# Fitting a minibinder to a Parcubacteria peptidase C39 domain

The chemical problem at this site was to cover aromatic and aliphatic side chains while satisfying the charged residues and exposed loop backbone around them. The target was a peptidase C39 domain-containing protein from the Parcubacteria group, and the binder had 65 residues. Nothing was assayed, so every structure and effect on binding here is a model's prediction.

Target sequence: MIKLKIFEQTKTGYCGPAALRTILNFYGFKISEQGLGRKSGTSAREGASPESLIGAVKSLGWHGFWKENSTIGDIRYFLKKRKPVLVDWFSLYGEHYEGHYSVIIGIDRQHIYLADPEIGRARKILIEAFKKVWFDFEGPHIKNARRIYYEWMFVPSPEKLKRKIKGYYF

Starting binder: GRRNLTKEELADVVEFIVKRHGIKSSSGLSDEAFLAEIKATATTAKEDKDKAARKELLELLGLAQ

The predicted pose of the binder on its target:
């Protein structure tokens, strides 16, 4: 399991900035949740989109990898290299059932361990349960969503990543 | 994270999960019960009394191997 300081979100809608802050702080980069909120255009009403979180990292001159339709194997690959993985998932654990960002920090044969900005600590989740809720969508109704995020993952990095697995690198 | 889903929104989410993962829906679980069981699977199987019931439920939800 990756050892890092887990940041709790300071307000509704800011799980994205808080999750990014956890990863950036792991690599030694200090920035506030509010600062990341501004860079990602986060609002309490709408949160931050996956694209806007990627954009915030790019604006810092950082690098990364992202993709959709990801597998648990893709997560294992980056964790094996001690790289925390940001995920967008439909959380059943917060105040409401909703799309949510968290940071995967560990994995074993049956469980993932994610840093959850909702509570500022790790959750242990059965892999097969996580796979069922590894999605997010825009708007109130998934049937009519303009955008559905399928198994979305993002690996911010202070350095360029080797292109070992298929996906989007910057 | 601003409000609870309506019953319609919840049903749409459950249908999405069921369709995407090829889950058998023969259980008769309500939408709330279905999601609650996914949530509850984060609980470790420390108590042997509950293993058989948990195994049956995980198989129903397509979470057992």
């Amino acid at each position: 399991m990756i050892k890092l300081k887990i940041f709790e979100q300071t307000k509704t809608g800011y799980c994205g900035p808080a999750a990014l802050r956890t990863i950036l702080n792991f690599y030694g980069f200090k920035i506030s949740e509010q600062g990341l909120g501004r860079k990602s255009g986060t609002s309490a009403r709408e949160g931050a989109s996956p694209e806007s979180l990627i954009g915030a990292v790019k604006s810092l001159g950082w690098h990364g990898f992202w993709k959709e339709n990801s597998t648990i194997g893709d997560i294992r690959y980056f964790l094996k290299k001690r790289k925390p993985v940001l995920v967008d998932w439909f959380s059943l654990y917060g105040e409401h059932y909703e799309g949510h960002y968290s940071v995967i920090i560990g994995i074993d044969r049956q469980h993932i361990y994610l840093a959850d900005p909702e509570i500022g600590r790790a959750r242990k989740i059965l892999i097969e349960a996580f796979k069922k809720v590894w999605f997010d969508f825009e708007g109130p109704h998934i049937k009519n969503a303009r955008r559905i995020y399928y198994e979305w993952m993002f690996v911010p990095s202070p350095e360029k990543l080797k292109r070992k697995i298929k996906g989007y690198y910057f | 994270g601003r409000r609870n889903l309506t019953k319609e929104e919840l049903a749409d989410v459950v249908e999405f999960i069921v369709k995407r993962h090829g889950i058998k829906s023969s259980s008769g679980l309500s939408d709330e019960a279905f999601l609650a069981e996914i949530k509850a699977t984060a609980t470790t199987a420390k108590e042997d009394k509950d293993k058989a019931a948990r195994k049956e439920l995980l198989e129903l939800l397509g979470l057992a191997q």

Each variant was made from the best design so far, the template, and compared with it. All mutations were in the binder.

## Contacts around target Lys132 and Leu92

Ile23 to Val lowered predicted affinity. Both side chains rested against target Lys132 from a binder loop, but with valine, binder Ile38 lost target Ala129 and binder Ala42 lost target Tyr93. The missing methylene may have subtly changed how helix 2 sat.

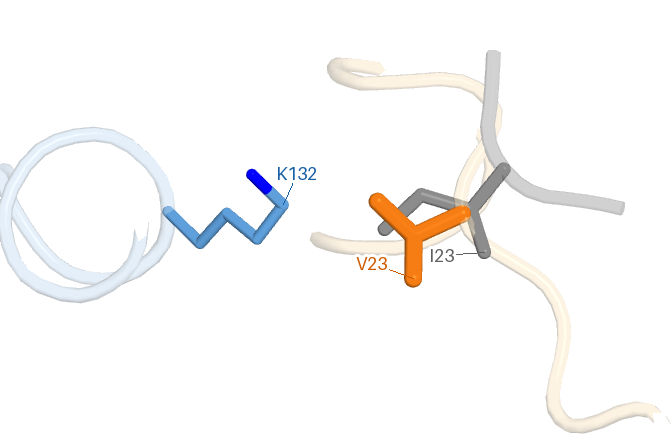
Ile23 to Val beside target Lys132, with the old side chain gray, the new one orange and target residues blue. Each close-up shows one of several predicted models, with close polar atoms joined by dashes; only those that persist from model to model count as bonds in the text.

Lys39 to Asn, together with Leu61 to Pro, made binding less likely, by the model. In helix 2, asparagine kept lysine's contacts with target Leu92, including the hydrogen bond to its backbone, but lost those with Tyr93. Proline gave up a faint contact with target Lys132 and could have disturbed helix 3. Either mutation might have been responsible.

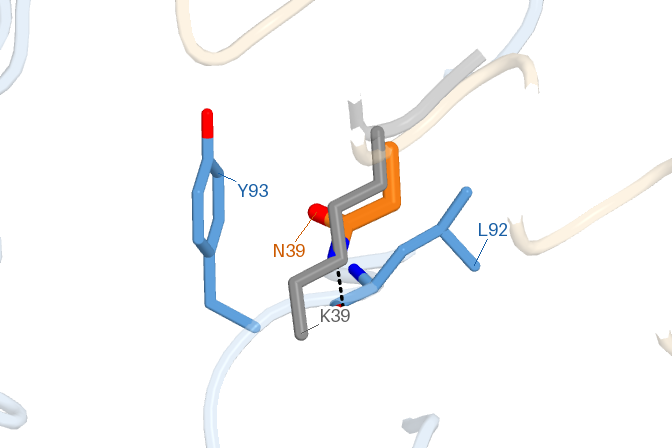
Lys39 to Asn, with target Leu92 and Tyr93.

Lys39 to Arg left predicted affinity about the same. Arginine still lay against target Leu92 and Tyr93, and hydrogen-bonded to Tyr97 in place of the earlier bonds. A long side chain seemed to serve here with either basic tip.

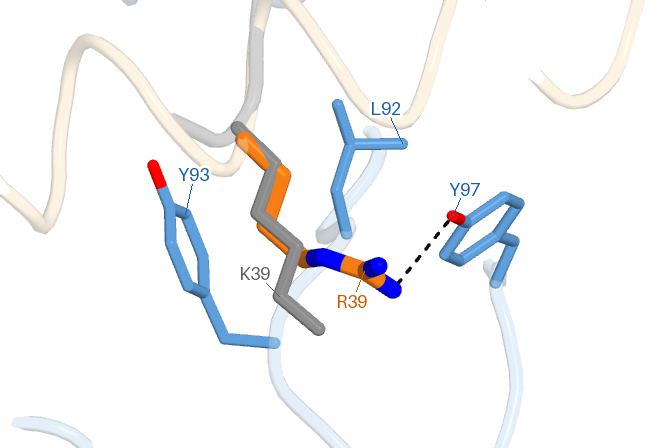
Lys39 to Arg among target Leu92, Tyr93 and Tyr97.

With Ile23 to Glu, predicted affinity fell. A salt bridge to target Lys132 might have seemed possible, but glutamate made no lasting target contact, and the pose shifted. Together with the valine result, this suggested that isoleucine's full nonpolar bulk mattered.

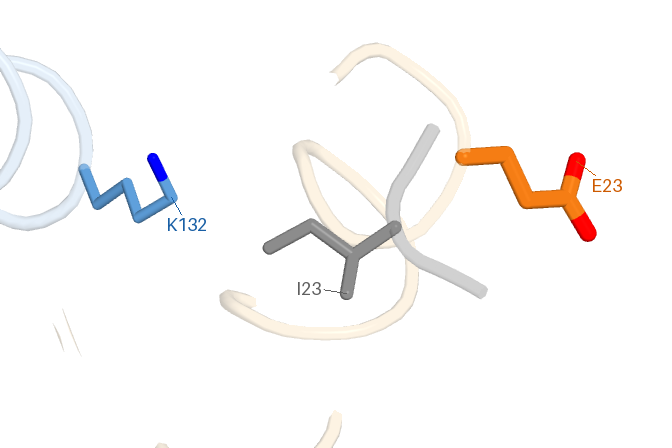
Ile23 to Glu, with target Lys132.

## Helix 1 and the terminal segments

The Arg20 to Lys variant was less likely to bind, by the model. This helix 1 position kept its packing on target Tyr150 and its salt bridge to Glu151, but lost the hydrogen bond to Asn69. Arginine's broader guanidinium group probably served both polar partners better than a single amine could.

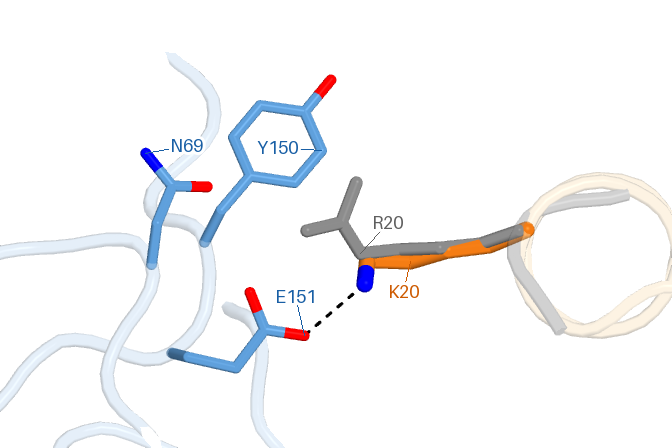
Arg20 to Lys near target Asn69, Tyr150 and Glu151.

Arg3 to Lys reduced predicted affinity. In the N-terminal loop, arginine had only grazed target His96 and Pro140, whereas lysine settled against Gly139. Helix 2 lost contacts with target Ala129 and Tyr93, but the local change offered no clear explanation.

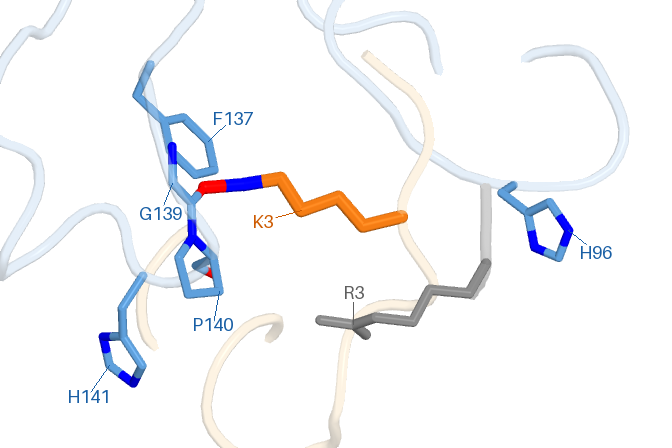
Arg3 to Lys, with target His96, Phe137, Gly139, Pro140 and His141.

Leu61 to Ile made little difference to predicted affinity. Leucine had only brushed target Lys132 and isoleucine found no stable partner, so little seemed at stake. Binder Ala42 again lost target Tyr93, suggesting that this contact was dispensable.

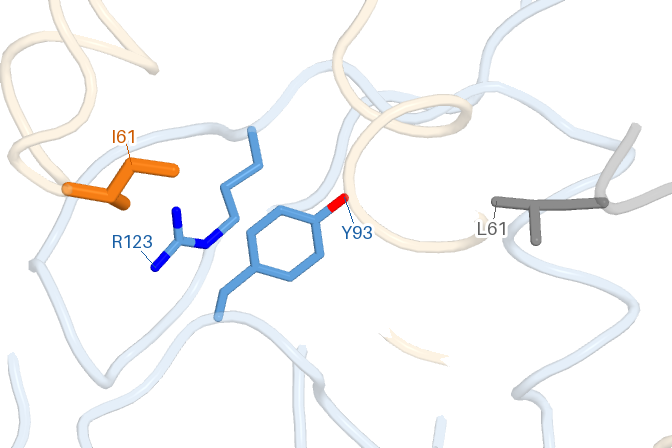
Leu61 to Ile near target Tyr93 and Arg123, with the old binder laid onto the new pose.

Leu10 to Phe plus Phe16 to Leu gave lower predicted affinity. Position 10 stayed against target Tyr97. Phe16 had spanned target Phe135, Ile142, Ile148 and Tyr150, while leucine reached only Phe135 and Ile142, and the pose moved. Underfilling this hydrophobic patch was a plausible cause, although neither mutation was tried alone.

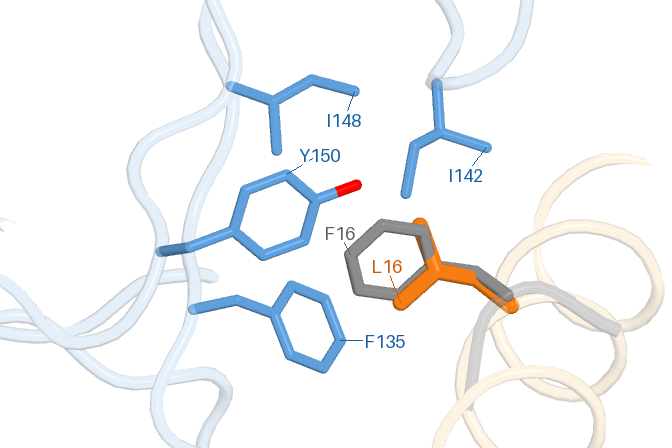
Phe16 to Leu against target Phe135, Ile142, Ile148 and Tyr150.

Combining Asp12 to Leu with Phe16 to Tyr made the design less likely to bind, by the model. Leucine packed against target Ile142 and Lys143 but could not replace aspartate's salt bridge to Lys143. Tyrosine kept target Ile148 and gained Phe137, while leaving Phe135, Ile142 and Tyr150. The lost charge, the added hydroxyl or both could have been costly.

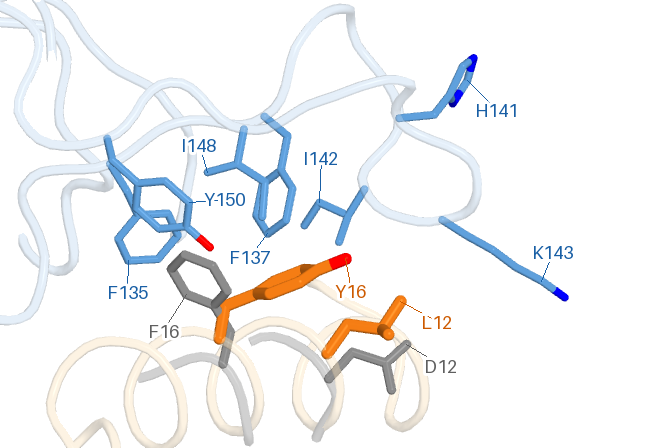
Phe16 to Tyr and Asp12 to Leu, with target Phe135, Phe137, His141, Ile142, Lys143, Ile148 and Tyr150.

Predicted affinity was essentially unchanged by Leu5 to Met. Both residues packed on target Phe90 from the loop before helix 1, so a similarly sized nonpolar side chain appeared sufficient.

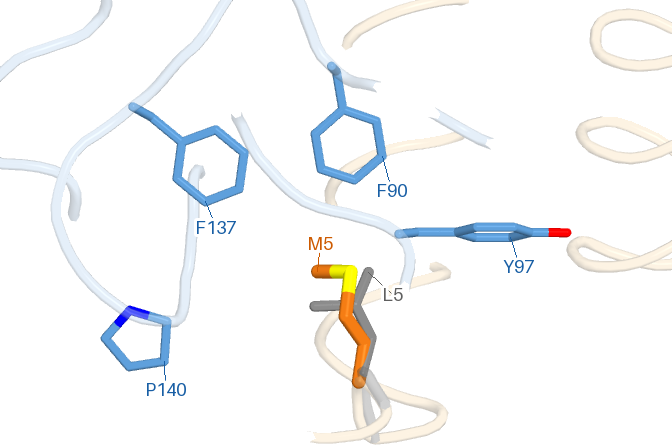
Leu5 to Met, with target Phe90, Tyr97, Phe137 and Pro140.

Glu9 to Asp, paired with Ile23 to Val, lowered predicted affinity. The shorter acid in helix 1 traded packing on target Pro140 and His141 for a hydrogen bond to His141, and valine scarcely reached target Lys132. Since the valine had been unfavorable alone, aspartate's own effect remained unclear.

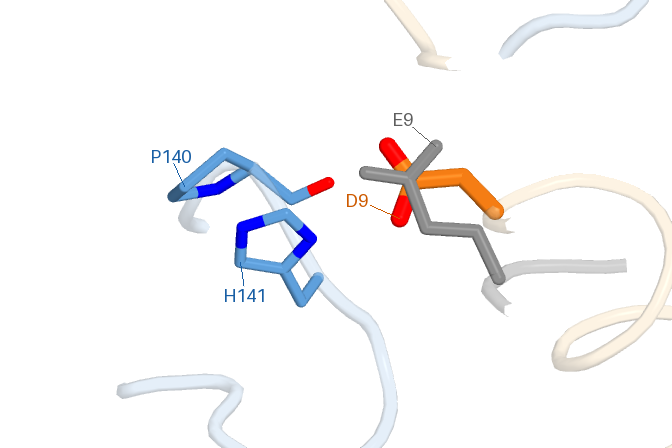
Glu9 to Asp beside target Pro140 and His141.

Glu9 to Gln also left the design less likely to bind, by the model. Glutamine preserved the packing on target Pro140 and His141 and added a hydrogen bond to the Pro140 backbone, so the contacts did not explain the decline.

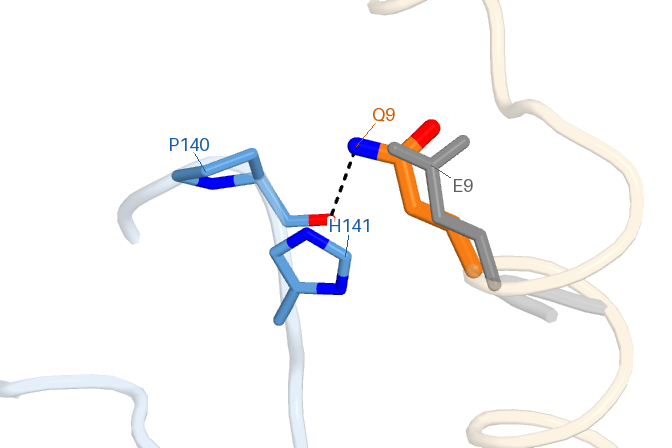
Glu9 to Gln, with target Pro140 and His141.

## Around target Tyr97

Lys46 to Tyr raised predicted affinity by a large margin, and this variant became the template. In helix 2, lysine had made no steady target contact, and tyrosine only skimmed target Tyr97. However, the pose shifted: binder Glu9 gained a hydrogen bond to target His141, binder Leu10 reached target Phe90, and binder Val13 reached target Ile142. Some contacts disappeared, including binder Asn4's side-chain hydrogen bond to target His96. The benefit probably came from reseating helix 1 more than from the ring's own contact.

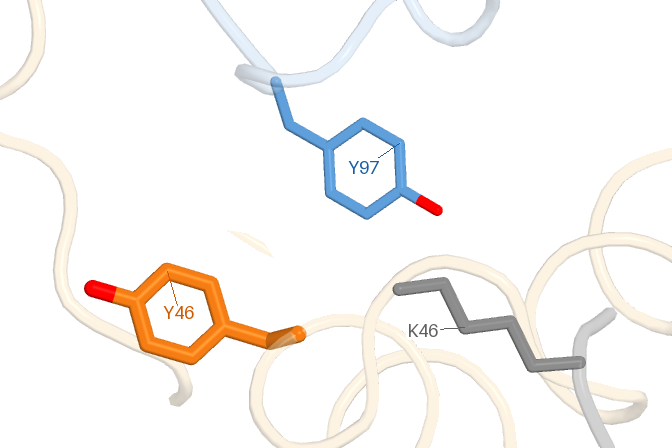
Lys46 to Tyr near target Tyr97, with the old binder laid onto the new pose.

Ile17 to Asp with Arg54 to Leu was far less likely to bind than the new template, by the model. Ile17 had packed on target Phe135, whereas aspartate put a charge beside that ring and only weakly contacted it, Lys132 and Val133. In helix 3, leucine kept arginine's packing on target Tyr97 but lost its hydrogen bonds to Tyr97 and the Gly94 backbone. Both changes looked chemically costly, and their shares could not be separated.

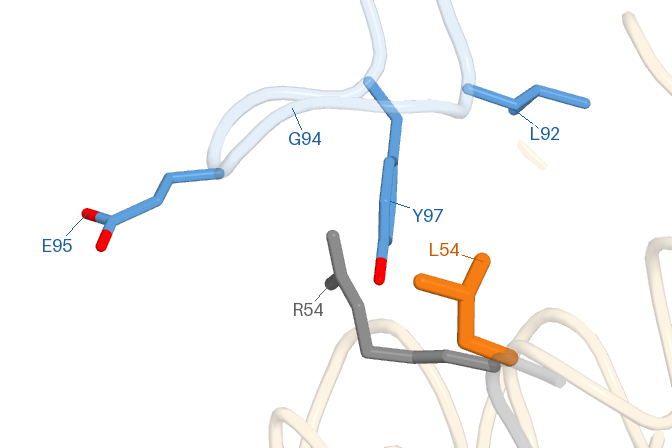
Arg54 to Leu, with target Leu92, Gly94, Glu95 and Tyr97.

## The N-terminal region and the target's Pro140 loop

Arg2 to Tyr held predicted affinity roughly level. Arginine's hydrogen bonds to the backbone of target Phe137 and Gly139 gave way to ring packing on Glu46, Gly139 and Pro140, while binder Arg3 gained a salt bridge to target Glu98. The gains and losses apparently balanced, and the mutation was not kept.

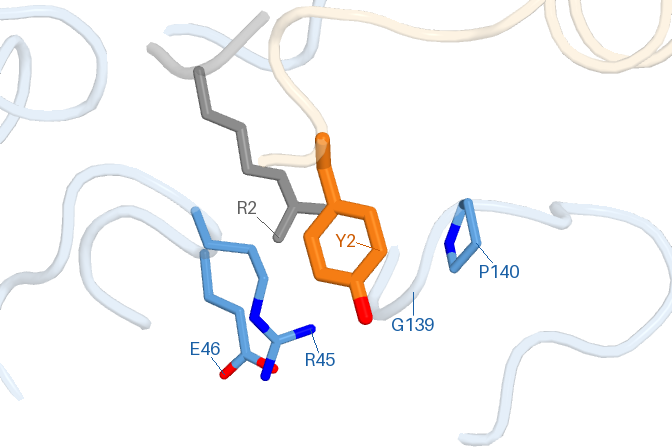
Arg2 to Tyr, with target Arg45, Glu46, Gly139 and Pro140, and the old binder laid onto the new pose.

Arg3 to Asn together with His21 to Phe gave higher predicted affinity, and both joined Tyr46 in the template. Arginine had only lightly touched target Thr12 and Glu98. Asparagine hydrogen-bonded to target Asp136 and the backbone of Gly99, Phe137 and Gly139, and packed on Phe137. A compact amide, able to donate and accept hydrogen bonds, plausibly suited this exposed backbone. Phe21 kept histidine's packing on target Lys132 but lost the hydrogen bond to its backbone. The contacts pointed toward asparagine, but no variant isolated its contribution.

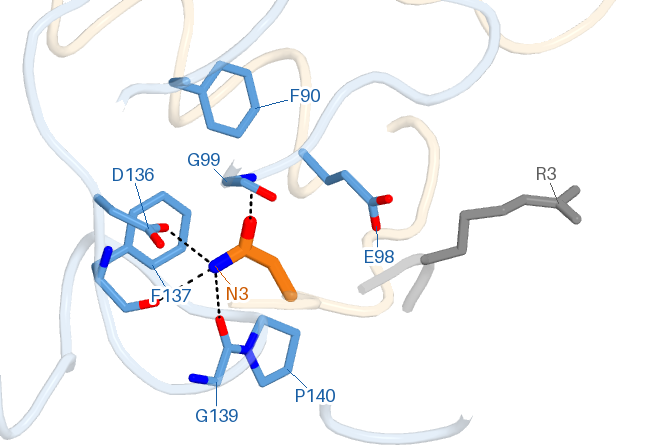
Arg3 to Asn among target Phe90, Glu98, Gly99, Asp136, Phe137, Gly139 and Pro140, with the old binder laid onto the new pose.

Glu9 to Gly was about as likely to bind as the template, by the model, and was not carried forward. Glycine lost the hydrogen bond to target His141 and nearly all packing on it and Pro140. New contacts, including a backbone hydrogen bond between binder Gly1 and target Ala48, may have compensated. Glutamate was evidently not essential in this template.

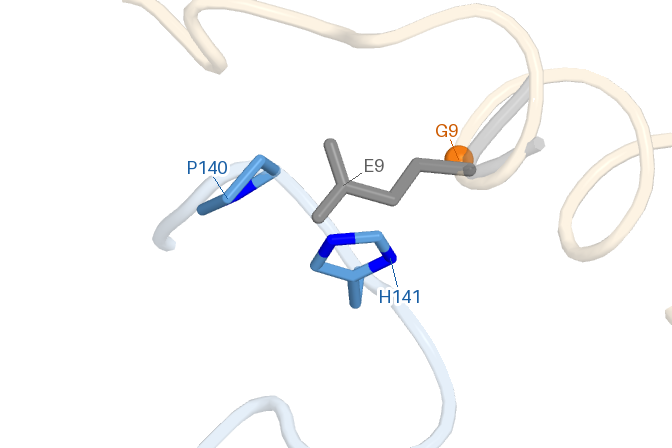
Glu9 to Gly beside target Pro140 and His141.

## The interface as a whole

The best design carried Arg3 to Asn, His21 to Phe and Lys46 to Tyr. Its predicted affinity was far higher than the starting binder's, and its interface was modelled with confidence.

Final binder: GRNNLTKEELADVVEFIVKRFGIKSSSGLSDEAFLAEIKATATTAYEDKDKAARKELLELLGLAQ

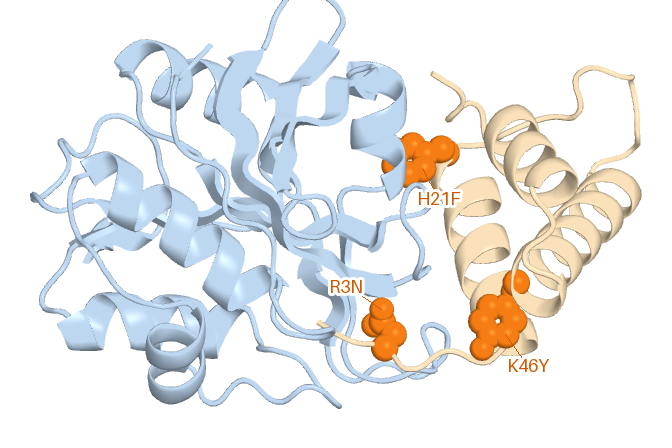
The final complex, with the target pale blue, the binder pale orange and side chains that differ from the start as orange spheres.

The predictions favored a nonpolar binder face of Leu5 (or Met), Leu10, Val13, Phe16 and Ile17 over target Phe90, Phe135, Phe137 and Ile142, with binder Ile23 against target Lys132. Tyrosine at binder position 46 gave the largest predicted gain, apparently through the pose.

Around that core, the favored design placed binder Asp12 and Glu15 by target Lys143, binder Arg20 by target Glu151, and binder Arg54 by the backbone of target Tyr93 and Gly94. A small amide at binder position 3 was favored in combination with Phe21.

The predictions argued against shortening or charging binder Ile23, against lysine at 3 or 20, and against glutamine at 9 in the starting pose. Less certainly, because the evidence came from paired mutations, they discouraged replacing Phe16, putting an acid at 17, or removing the polar groups at 12 and 54.